Client: What is the target, and what are the two starting sequences?

Consultant: It is a putative phage protein from Lactobacillaceae, predicted to act in DNA packaging, and the sequence may be only one domain of it. The binder is a nanobody. Structures and verdicts alike are computed: the effect of each substitution is read from how a structure prediction model scores the interface, not from a measurement. Residues are counted straight along each chain, not by an antibody scheme.
Target sequence: MAVSLEDLKSSLRVDSEADDKLLSGYILAALQYIKNAIGTEDDAFYADASVTTLVDVATIALASGYYTFRTSLSLVQAFPVDLATNSIIAQLRGNYANYLAEKGAYDGDKST
Starting nanobody, the first reference: EVQLVESGGGLVQAGGSLRLSCVASGITFNNGLYAWYRQPPGNERDWVATILGKDTLYADSVKGRFTVSRDNAKNTLYLQMNSLEPEDTATYYCWDDANDIWGQGTLVTVSS

Here is the predicted structure of the unmutated complex.
């Protein structure tokens, strides 16, 4: 994962260390959510640079949402949250399914 | 009673390595959220690293030099510290998010 705490803080325009514990946890929680939504049967999928780039964008977006809504903000301030996140997850779910199919063909022999 | 106990601190020359341990009692470490912090002499606690499941995040000042890991069978959280610098001198604390508890700390002194 290439996302840093400083990347998230820059995205949120946070310039203090007071919330570092909270923000670091949000990054990892967002990453865990995204991986679970895509698939975790083989984590080698996430080592690929093209996958990492997309996951990093989604992680920042989702973690930013966690931080923004941790406060007692009105639910009427609905957010069309994570169009980028949802689009990235949908794309990577397809890519992951193809990855597993290719890996299964590679790892299995011709018999079932 | 839930307790965390850090160990492995000591005096080390600059460029050296140490491995810190954090042993839990009263709870069993799992794939939850845990962190390392440090408090340099006369300063506030600084975030060092966070682990959630298999995923980790590091402060920029320690990235590439420190590695956090967890051995659930030994109920122990580790911080491997390489290429130590005098600026790494601090009391190191582990932290468990779910129980909001800290250890007593272990002192690391890095001499030039």
């Amino acid at each position: 994962m290439a996302v840093s705490l400083e990347d998230l803080k820059s995205s949120l325009r946070v310039d203090s260390e007071a919330d570092d514990k909270l923000l670091s946890g949000y990054i990892l929680a967002a990453l865990q959510y995204i991986k679970n939504a895509i698939g975790t049967e083989d984590d080698a999928f996430y080592a690929d640079a093209s996958v990492t780039t997309l996951v990093d964008v989604a992680t920042i977006a989702l973690a930013s949402g966690y931080y923004t809504f941790r406060t007692s903000l009105s639910l009427v301030q609905a957010f069309p949250v994570d169009l980028a996140t949802n689009s990235i997850i949908a794309q990577l779910r397809g890519n992951y399914a193809n990855y597993l199919a290719e890996k299964g063909a590679y790892d299995g022999d011709k018999s079932t | 009673e839930v307790q965390l106990v850090e160990s492995g601190g000591g005096l080390v020359q600059a460029g050296g390595s140490l491995r810190l341990s954090c042993v839990a009692s009263g709870i069993t470490f799992n794939n939850g959220l845990y962190a390392w912090y440090r408090q340099p002499p006369g300063n506030e606690r600084d975030w060092v690293a966070t682990i959630l499941g298999k995923d980790t995040l590091y402060a920029d000042s320690v990235k590439g030099r420190f590695t956090v890991s967890r051995d659930n069978a030994k109920n122990t959280l580790y911080l491997q510290m390489n290429s130590l610098e005098p600026e790494d001198t601090a009391t190191y604390y582990c932290w468990d998010d779910a129980n909001d508890i800290w250890g007593q700390g272990t002192l690391v002194t890095v001499s030039s």

Client: Where does the nanobody sit?

Consultant: Mostly on a helical face of the target running from Asp20 to Lys35, with Leu5 and Asp43 nearby. The middle is greasy, around target Ile27, Leu28 and Leu31; lysines and acids lie around it. In the starting model, binder CDR2 covers the greasy part, and Tyr37, Trp47 and Trp95 rest near target Lys21, Leu5 and Ser24.

Client: The first round is Leu33→Phe/Leu52→Tyr. Leu33, in CDR1, lies against target Gly25; Leu52, in CDR2, covers target Leu28, Ala29 and Gln32. What happens?

Consultant: The pair is expected to be a much weaker binder, so the reference stays. The model finds no placement it trusts, which leaves no new contacts to read. One possible reason is that tyrosine is bulkier than Leu52 and brings a polar hydroxyl to a mostly greasy patch.

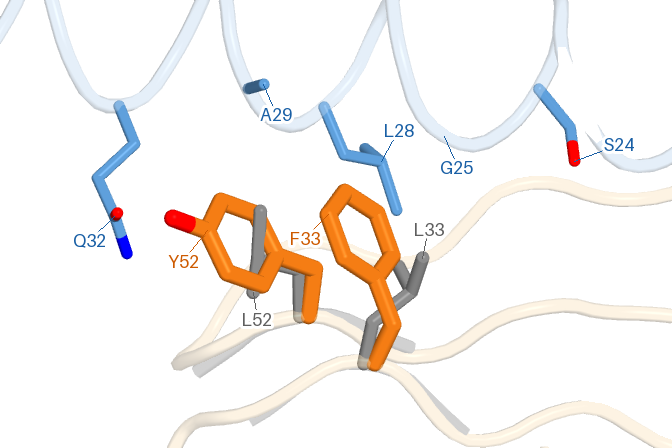
Leu33→Phe and Leu52→Tyr near target Ser24, Gly25, Leu28, Ala29 and Gln32, with old side chains gray, new ones orange and target residues blue. Throughout, dashed lines are the polar contacts of just the one model drawn; some don't hold up in repeat predictions, and the text doesn't count them.

Client: Next, Leu52→Gln/Thr56→Ser/Asp100→Tyr. Leu52 has the contacts just described. Thr56, in CDR2, only grazes target Met1 and Leu28, and Asp100, in CDR3, only grazes target Lys21.

Consultant: The modelled interaction gets much weaker, and the reference is kept. No reliable pose emerges. Glutamine is polar where leucine met Leu28 and Ala29, which may contribute, though the three substitutions can't be separated.

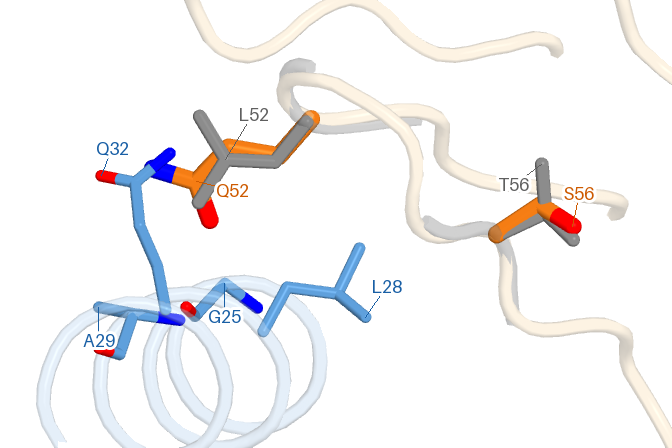
Leu52→Gln and Thr56→Ser, with target Gly25, Leu28, Ala29 and Gln32.

Client: And Lys54→Met/Asp55→Gly/Thr56→Val, all in CDR2? Lys54 lies loosely near target Asp43, Asp55 pairs its charge with target Lys35 and touches Leu31, and Thr56 has its slight contacts.

Consultant: By the score this triple is far inferior, so nothing carries forward. The complex is not placed with confidence. Probably the lost charge matters: glycine offers nothing to target Lys35, and methionine nothing to Asp43.

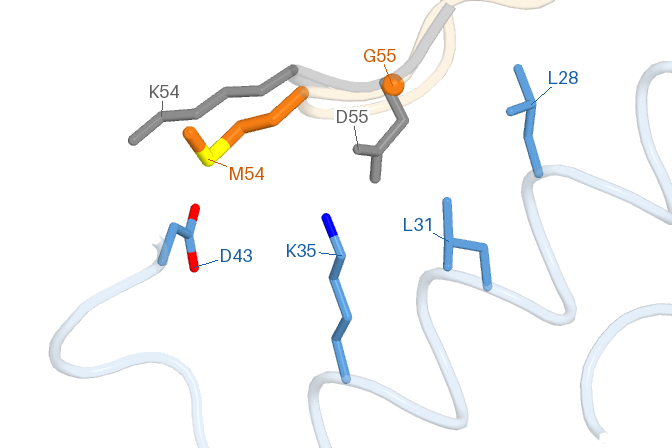
Lys54→Met and Asp55→Gly, with target Leu28, Leu31, Lys35 and Asp43.

Client: Now Thr50→Tyr/Thr56→Asn/Asp100→Gly. Thr50, in CDR2, hydrogen-bonds to target Ser24 and touches Leu28; the other two sit at the edges as before.

Consultant: Much weaker binding is predicted, and the reference holds. The modelled pose is too uncertain to interpret. Tyrosine is far larger than threonine, so crowding at position 50 is a plausible inference.

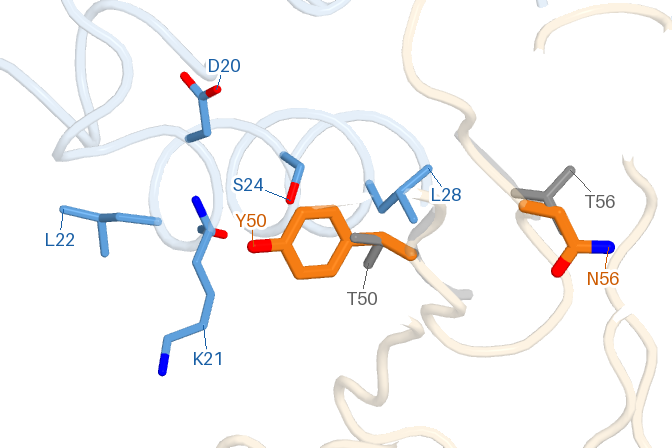
Thr50→Tyr and Thr56→Asn, with target Asp20, Lys21, Leu22, Ser24 and Leu28.

Client: What about smaller side chains, Leu33→Gly/Leu52→Ser/Leu57→Gly? Leu33 touches target Gly25, Leu52 covers Leu28, Ala29 and Gln32, and Leu57, in CDR2, lies against Ser24, Ile27 and Leu28.

Consultant: This, too, is expected to be a far weaker binder; the reference is unchanged. The model can't settle on an arrangement. Three leucines give up most of their greasy surface at once, which likely costs contact with the helix.

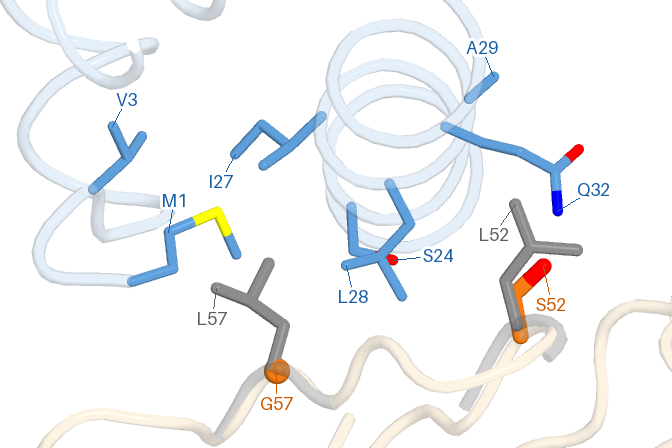
Leu52→Ser and Leu57→Gly, with target Met1, Val3, Ser24, Ile27, Leu28, Ala29 and Gln32.

Client: Then Ile51→Leu/Leu57→Tyr. Ile51, in CDR2, just reaches target Leu28, while Leu57 has its contacts with Ser24, Ile27 and Leu28.

Consultant: The score puts the pair far below the reference, which therefore stays. Again there is no dependable pose. Tyrosine's extra size and its hydroxyl may suit the greasy surroundings of position 57 poorly, but Ile51→Leu could share the blame.

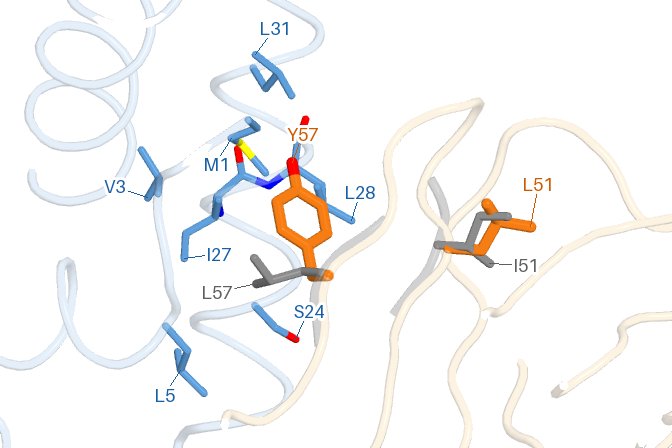
Ile51→Leu and Leu57→Tyr, with target Met1, Val3, Leu5, Ser24, Ile27, Leu28 and Leu31.

Client: Next comes Leu33→Ala/Leu52→Asn/Asp55→Gly: the Gly25 contact, the cover over Leu28, Ala29 and Gln32, and the charge pair with target Lys35 are all involved.

Consultant: The modelled interaction weakens greatly, and the reference remains. What replaces those contacts is unclear, as the prediction is not confident. Losing the acid opposite target Lys35 is a likely factor, alongside a polar asparagine in place of Leu52.

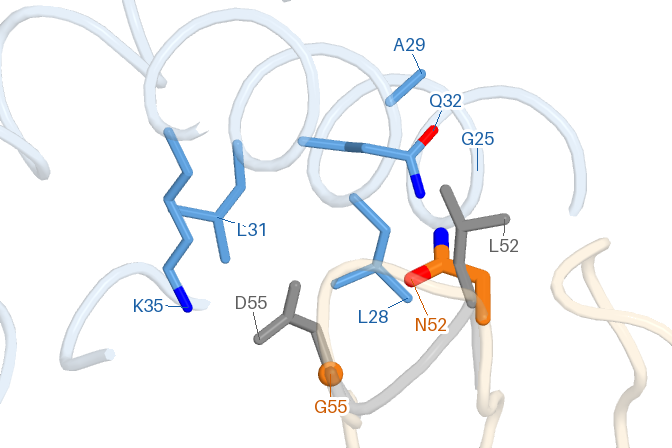
Leu52→Asn and Asp55→Gly, with target Gly25, Leu28, Ala29, Leu31, Gln32 and Lys35.

Client: Ile51→Leu returns in the next round, now with Leu57→Met. The old contacts are the same: a light touch on target Leu28 from Ile51, and Ser24, Ile27 and Leu28 under Leu57.

Consultant: It is far inferior by the score, so the reference carries on. No trustworthy pose is available. Methionine is greasy and close to leucine in size, so the contacts don't explain the size of this drop.

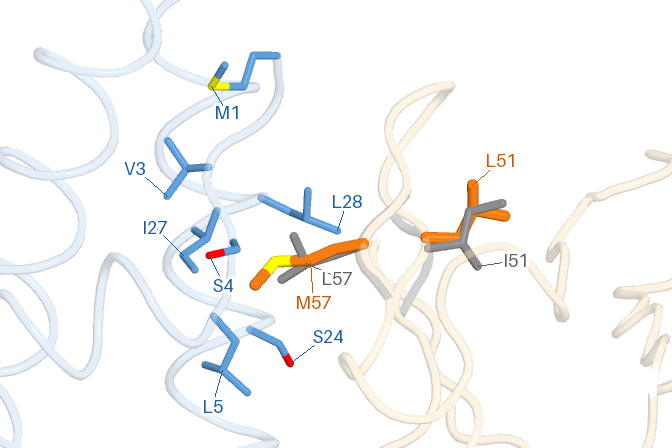
Ile51→Leu and Leu57→Met, with target Met1, Val3, Ser4, Leu5, Ser24, Ile27 and Leu28.

Client: How does Leu52→Phe/Thr56→Ser do? Leu52 covers target Leu28, Ala29 and Gln32; Thr56 skims Met1 and Leu28.

Consultant: It is expected to be a weaker binder, though the fall is smaller than in the earlier rounds. The reference stays, and the new contacts remain uncertain. Phenylalanine keeps the greasy character, so its added bulk is one possible cause.

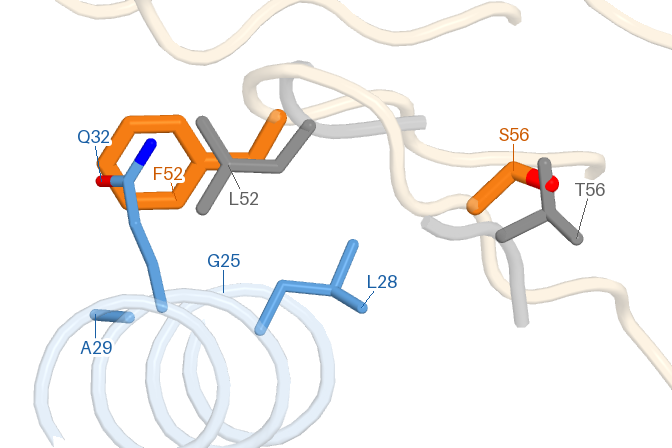
Leu52→Phe and Thr56→Ser, with target Gly25, Leu28, Ala29 and Gln32.

Client: And Thr50→Val/Leu52→Gln/Trp95→Gly? Thr50 hydrogen-bonds to target Ser24, Leu52 covers its usual patch, and Trp95, in CDR3, lies over target Lys21.

Consultant: Predicted binding drops steeply, and the reference is retained. The model commits to no clear pose. Valine has no polar group to keep the bond to Ser24, and glycine has no side chain to cover Lys21; either loss could matter.

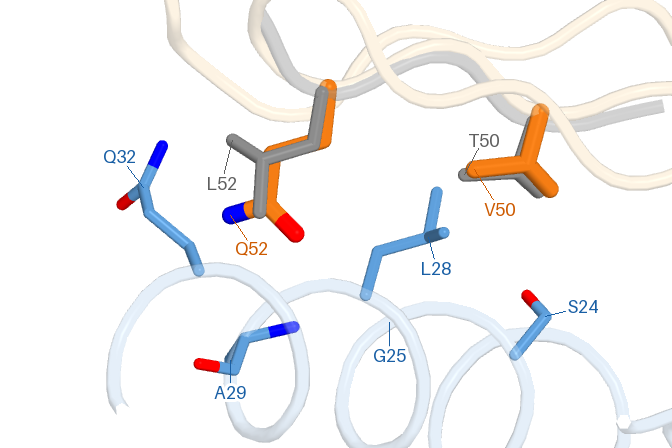
Thr50→Val and Leu52→Gln, with target Ser24, Gly25, Leu28, Ala29 and Gln32.

Client: Now Leu33→Phe/Thr56→Ser/Leu57→Val. Leu33 touches target Gly25, Thr56 skims Met1 and Leu28, and Leu57 lies against Ser24, Ile27 and Leu28.

Consultant: The modelled interaction gets stronger, so all three are carried forward into a new reference. Phe33 now meets Leu28 as well as Gly25. Val57 keeps its old contacts and adds Leu5, while Ser56 only skims Leu28. Elsewhere, binder Trp47 gains Asp20 and Lys21, Tyr37 lets go of Lys21, and Leu52 of Ala29. The larger aromatic ring at 33 plausibly helps by covering more greasy surface, but no single substitution can be credited.

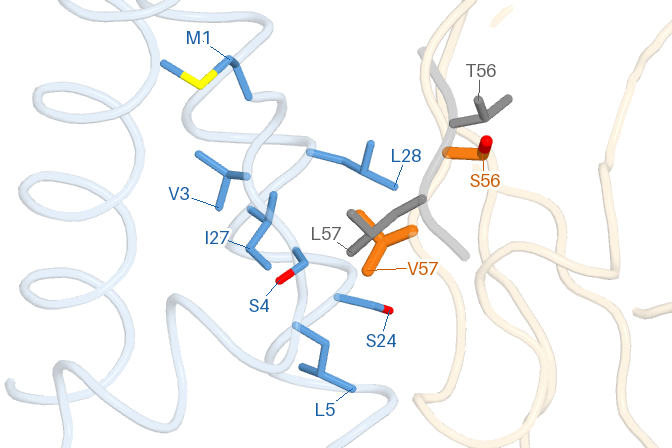
Thr56→Ser and Leu57→Val, with target Met1, Val3, Ser4, Leu5, Ser24, Ile27 and Leu28.

Client: From that reference, Leu52→Phe/Val57→Glu. Leu52 now lies on target Leu28 and Gln32, and Val57 on Leu5, Ser24, Ile27 and Leu28.

Consultant: The double change scores far lower, and the reference with Phe33, Ser56 and Val57 stands. Its pose can't be relied on. Glutamate puts a charge where valine met mainly greasy side chains, a likely penalty.

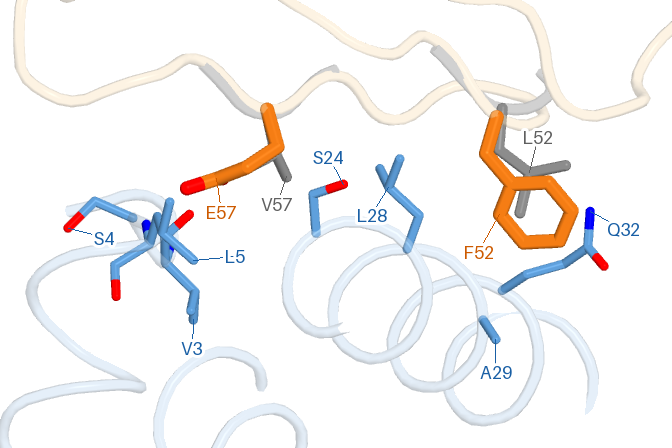
Leu52→Phe and Val57→Glu, with target Val3, Ser4, Leu5, Ser24, Leu28, Ala29 and Gln32.

Client: What if position 57 goes back to its starting residue, as Leu52→Ile/Val57→Leu? The old contacts are those just listed.

Consultant: A much weaker binder is expected, and the reference is kept. The contacts can't be read with confidence. Both substitutions stay greasy and change size little, so nothing in the contacts accounts for so large a loss.

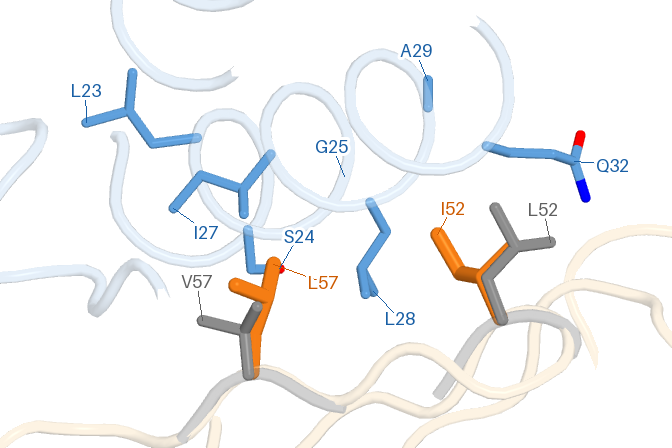
Leu52→Ile and Val57→Leu, with target Leu23, Ser24, Gly25, Ile27, Leu28, Ala29 and Gln32.

Client: Next, Phe33→Ile/Thr50→Val/Lys54→Arg. Phe33 touches target Gly25 and Leu28, Thr50 bonds to Ser24, and Lys54 now forms a salt bridge with Asp43.

Consultant: The score falls far, leaving the reference in place. No firm pose results. Arginine keeps the positive charge, so charge loss at 54 is not the issue; the missing ring at 33 or the lost hydroxyl at 50 seems likelier.

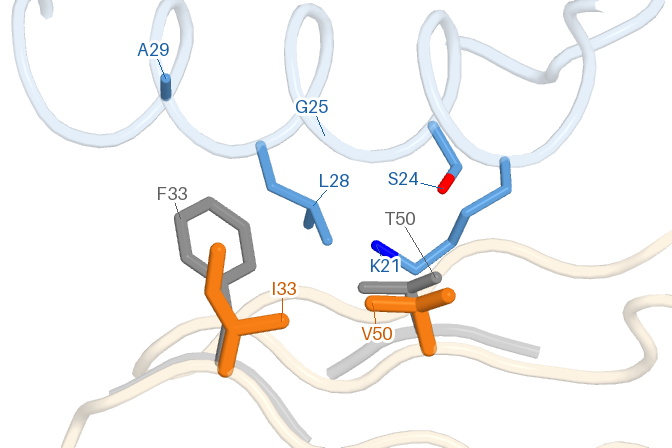
Phe33→Ile and Thr50→Val, with target Lys21, Ser24, Gly25, Leu28 and Ala29.

Client: And Ala35→Lys/Thr50→Gln/Asp55→Gly? Binder Ala35, in CDR1, slightly touches target Lys21; Thr50 bonds to Ser24; Asp55 pairs with target Lys35.

Consultant: The modelled interaction becomes much weaker, so the reference persists. The complex is left poorly defined. The charges offer a likely reason: a new lysine near target Lys21 may repel it, while target Lys35 loses its acidic partner.

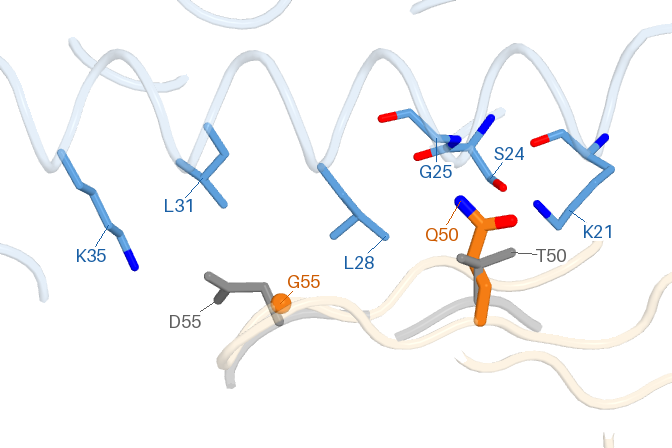
Thr50→Gln and Asp55→Gly, with target Lys21, Ser24, Gly25, Leu28, Leu31 and Lys35.

Client: Ala35→Pro/Tyr58→Phe comes next. Ala35 slightly touches target Lys21, and Tyr58, in CDR2, is at the margin near target Leu5.

Consultant: It is far inferior by the score, and the reference does not change. The model gives no clear view of the new interface. Both old residues make so little contact that the contacts don't explain the result.

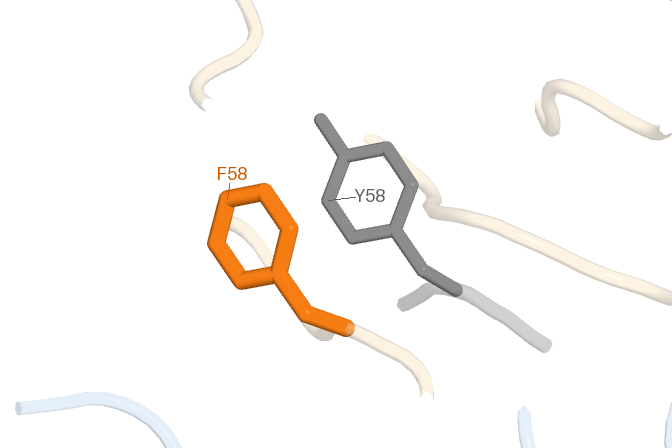
Tyr58→Phe, with no target residue close enough to be drawn.

Client: Then Tyr58→Leu/Asp97→Glu. Tyr58 has that marginal contact with target Leu5, and Asp97, in CDR3, sits at the fringe of target Lys21.

Consultant: This pair is superior by the score and becomes the reference. Glu97 now forms a salt bridge with target Lys21, while Leu58 still only brushes Leu5, and Val57 gives up its contact there. Glutamate has the same charge as aspartate on a longer side chain, which may help it reach Lys21. The gain can't be assigned to one substitution.

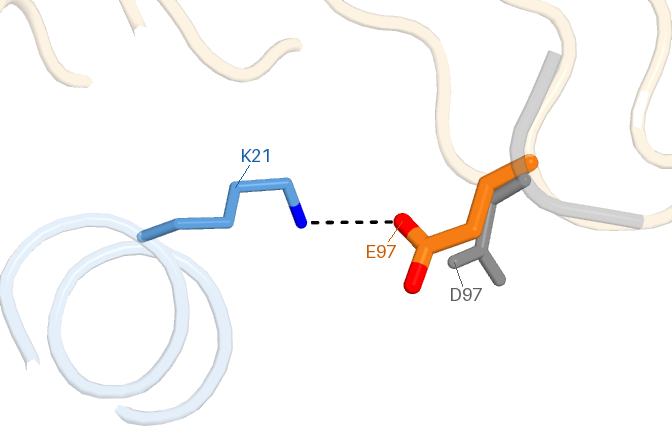
Asp97→Glu, with target Lys21.

Client: Which design is best overall, and how sure is its model?

Consultant: The best is this last reference, with Phe33, Ser56, Val57, Leu58 and Glu97. It is expected to be a far stronger binder than the start, on a modelled interface of moderate confidence. Whether it really binds is unknown.
Best design: EVQLVESGGGLVQAGGSLRLSCVASGITFNNGFYAWYRQPPGNERDWVATILGKDSVLADSVKGRFTVSRDNAKNTLYLQMNSLEPEDTATYYCWDEANDIWGQGTLVTVSS

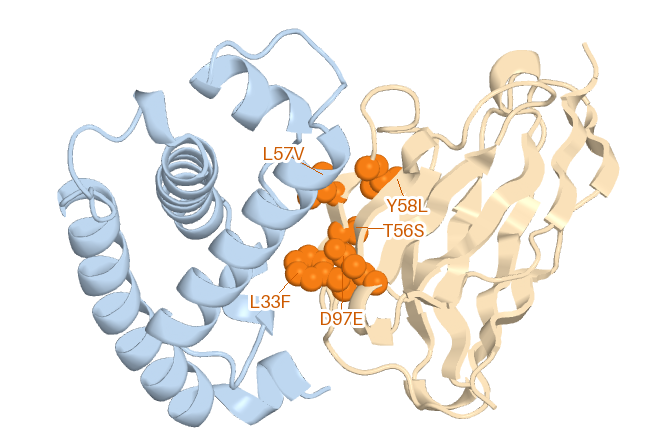
The whole final complex, target pale blue and binder pale orange, with the side chains that differ from the start as orange spheres.

Client: So what does this target want from a binder?

Consultant: The predictions favor a greasy centre ringed by matched charges. Over target Leu28, they favor leucine at 52: polar, aromatic and isoleucine replacements all score lower, though always alongside other substitutions. Position 57 favors a compact greasy residue, with valine in the best design; glycine, tyrosine, methionine and glutamate all sit in weaker ones. Phenylalanine at 33 covers Gly25 and Leu28, but it appears in both a weaker and a stronger combination, so its partners matter.

Position 50 favors a small residue that can hydrogen-bond to Ser24; tyrosine, valine and glutamine all come with losses. Around the rim, an acid at 55 suits target Lys35, and every round with glycine there scores far lower. Glutamate at 97 suits Lys21, and lysine at 54 suits Asp43. In the framework, Trp47 and Lys63 also contribute, Lys63 by pairing with target Glu6 and bonding to Ser4, while Asp60 lies close to Glu6 with the same charge, an untested weak point.

What to avoid, then, is polar or bulky residues at 52, charge at 57, and loss of the acid at 55. Ile51 and Ala35 are best left alone on this evidence, though the contacts don't say why. Because substitutions always come in groups, each of these lessons is a lean, not a proof.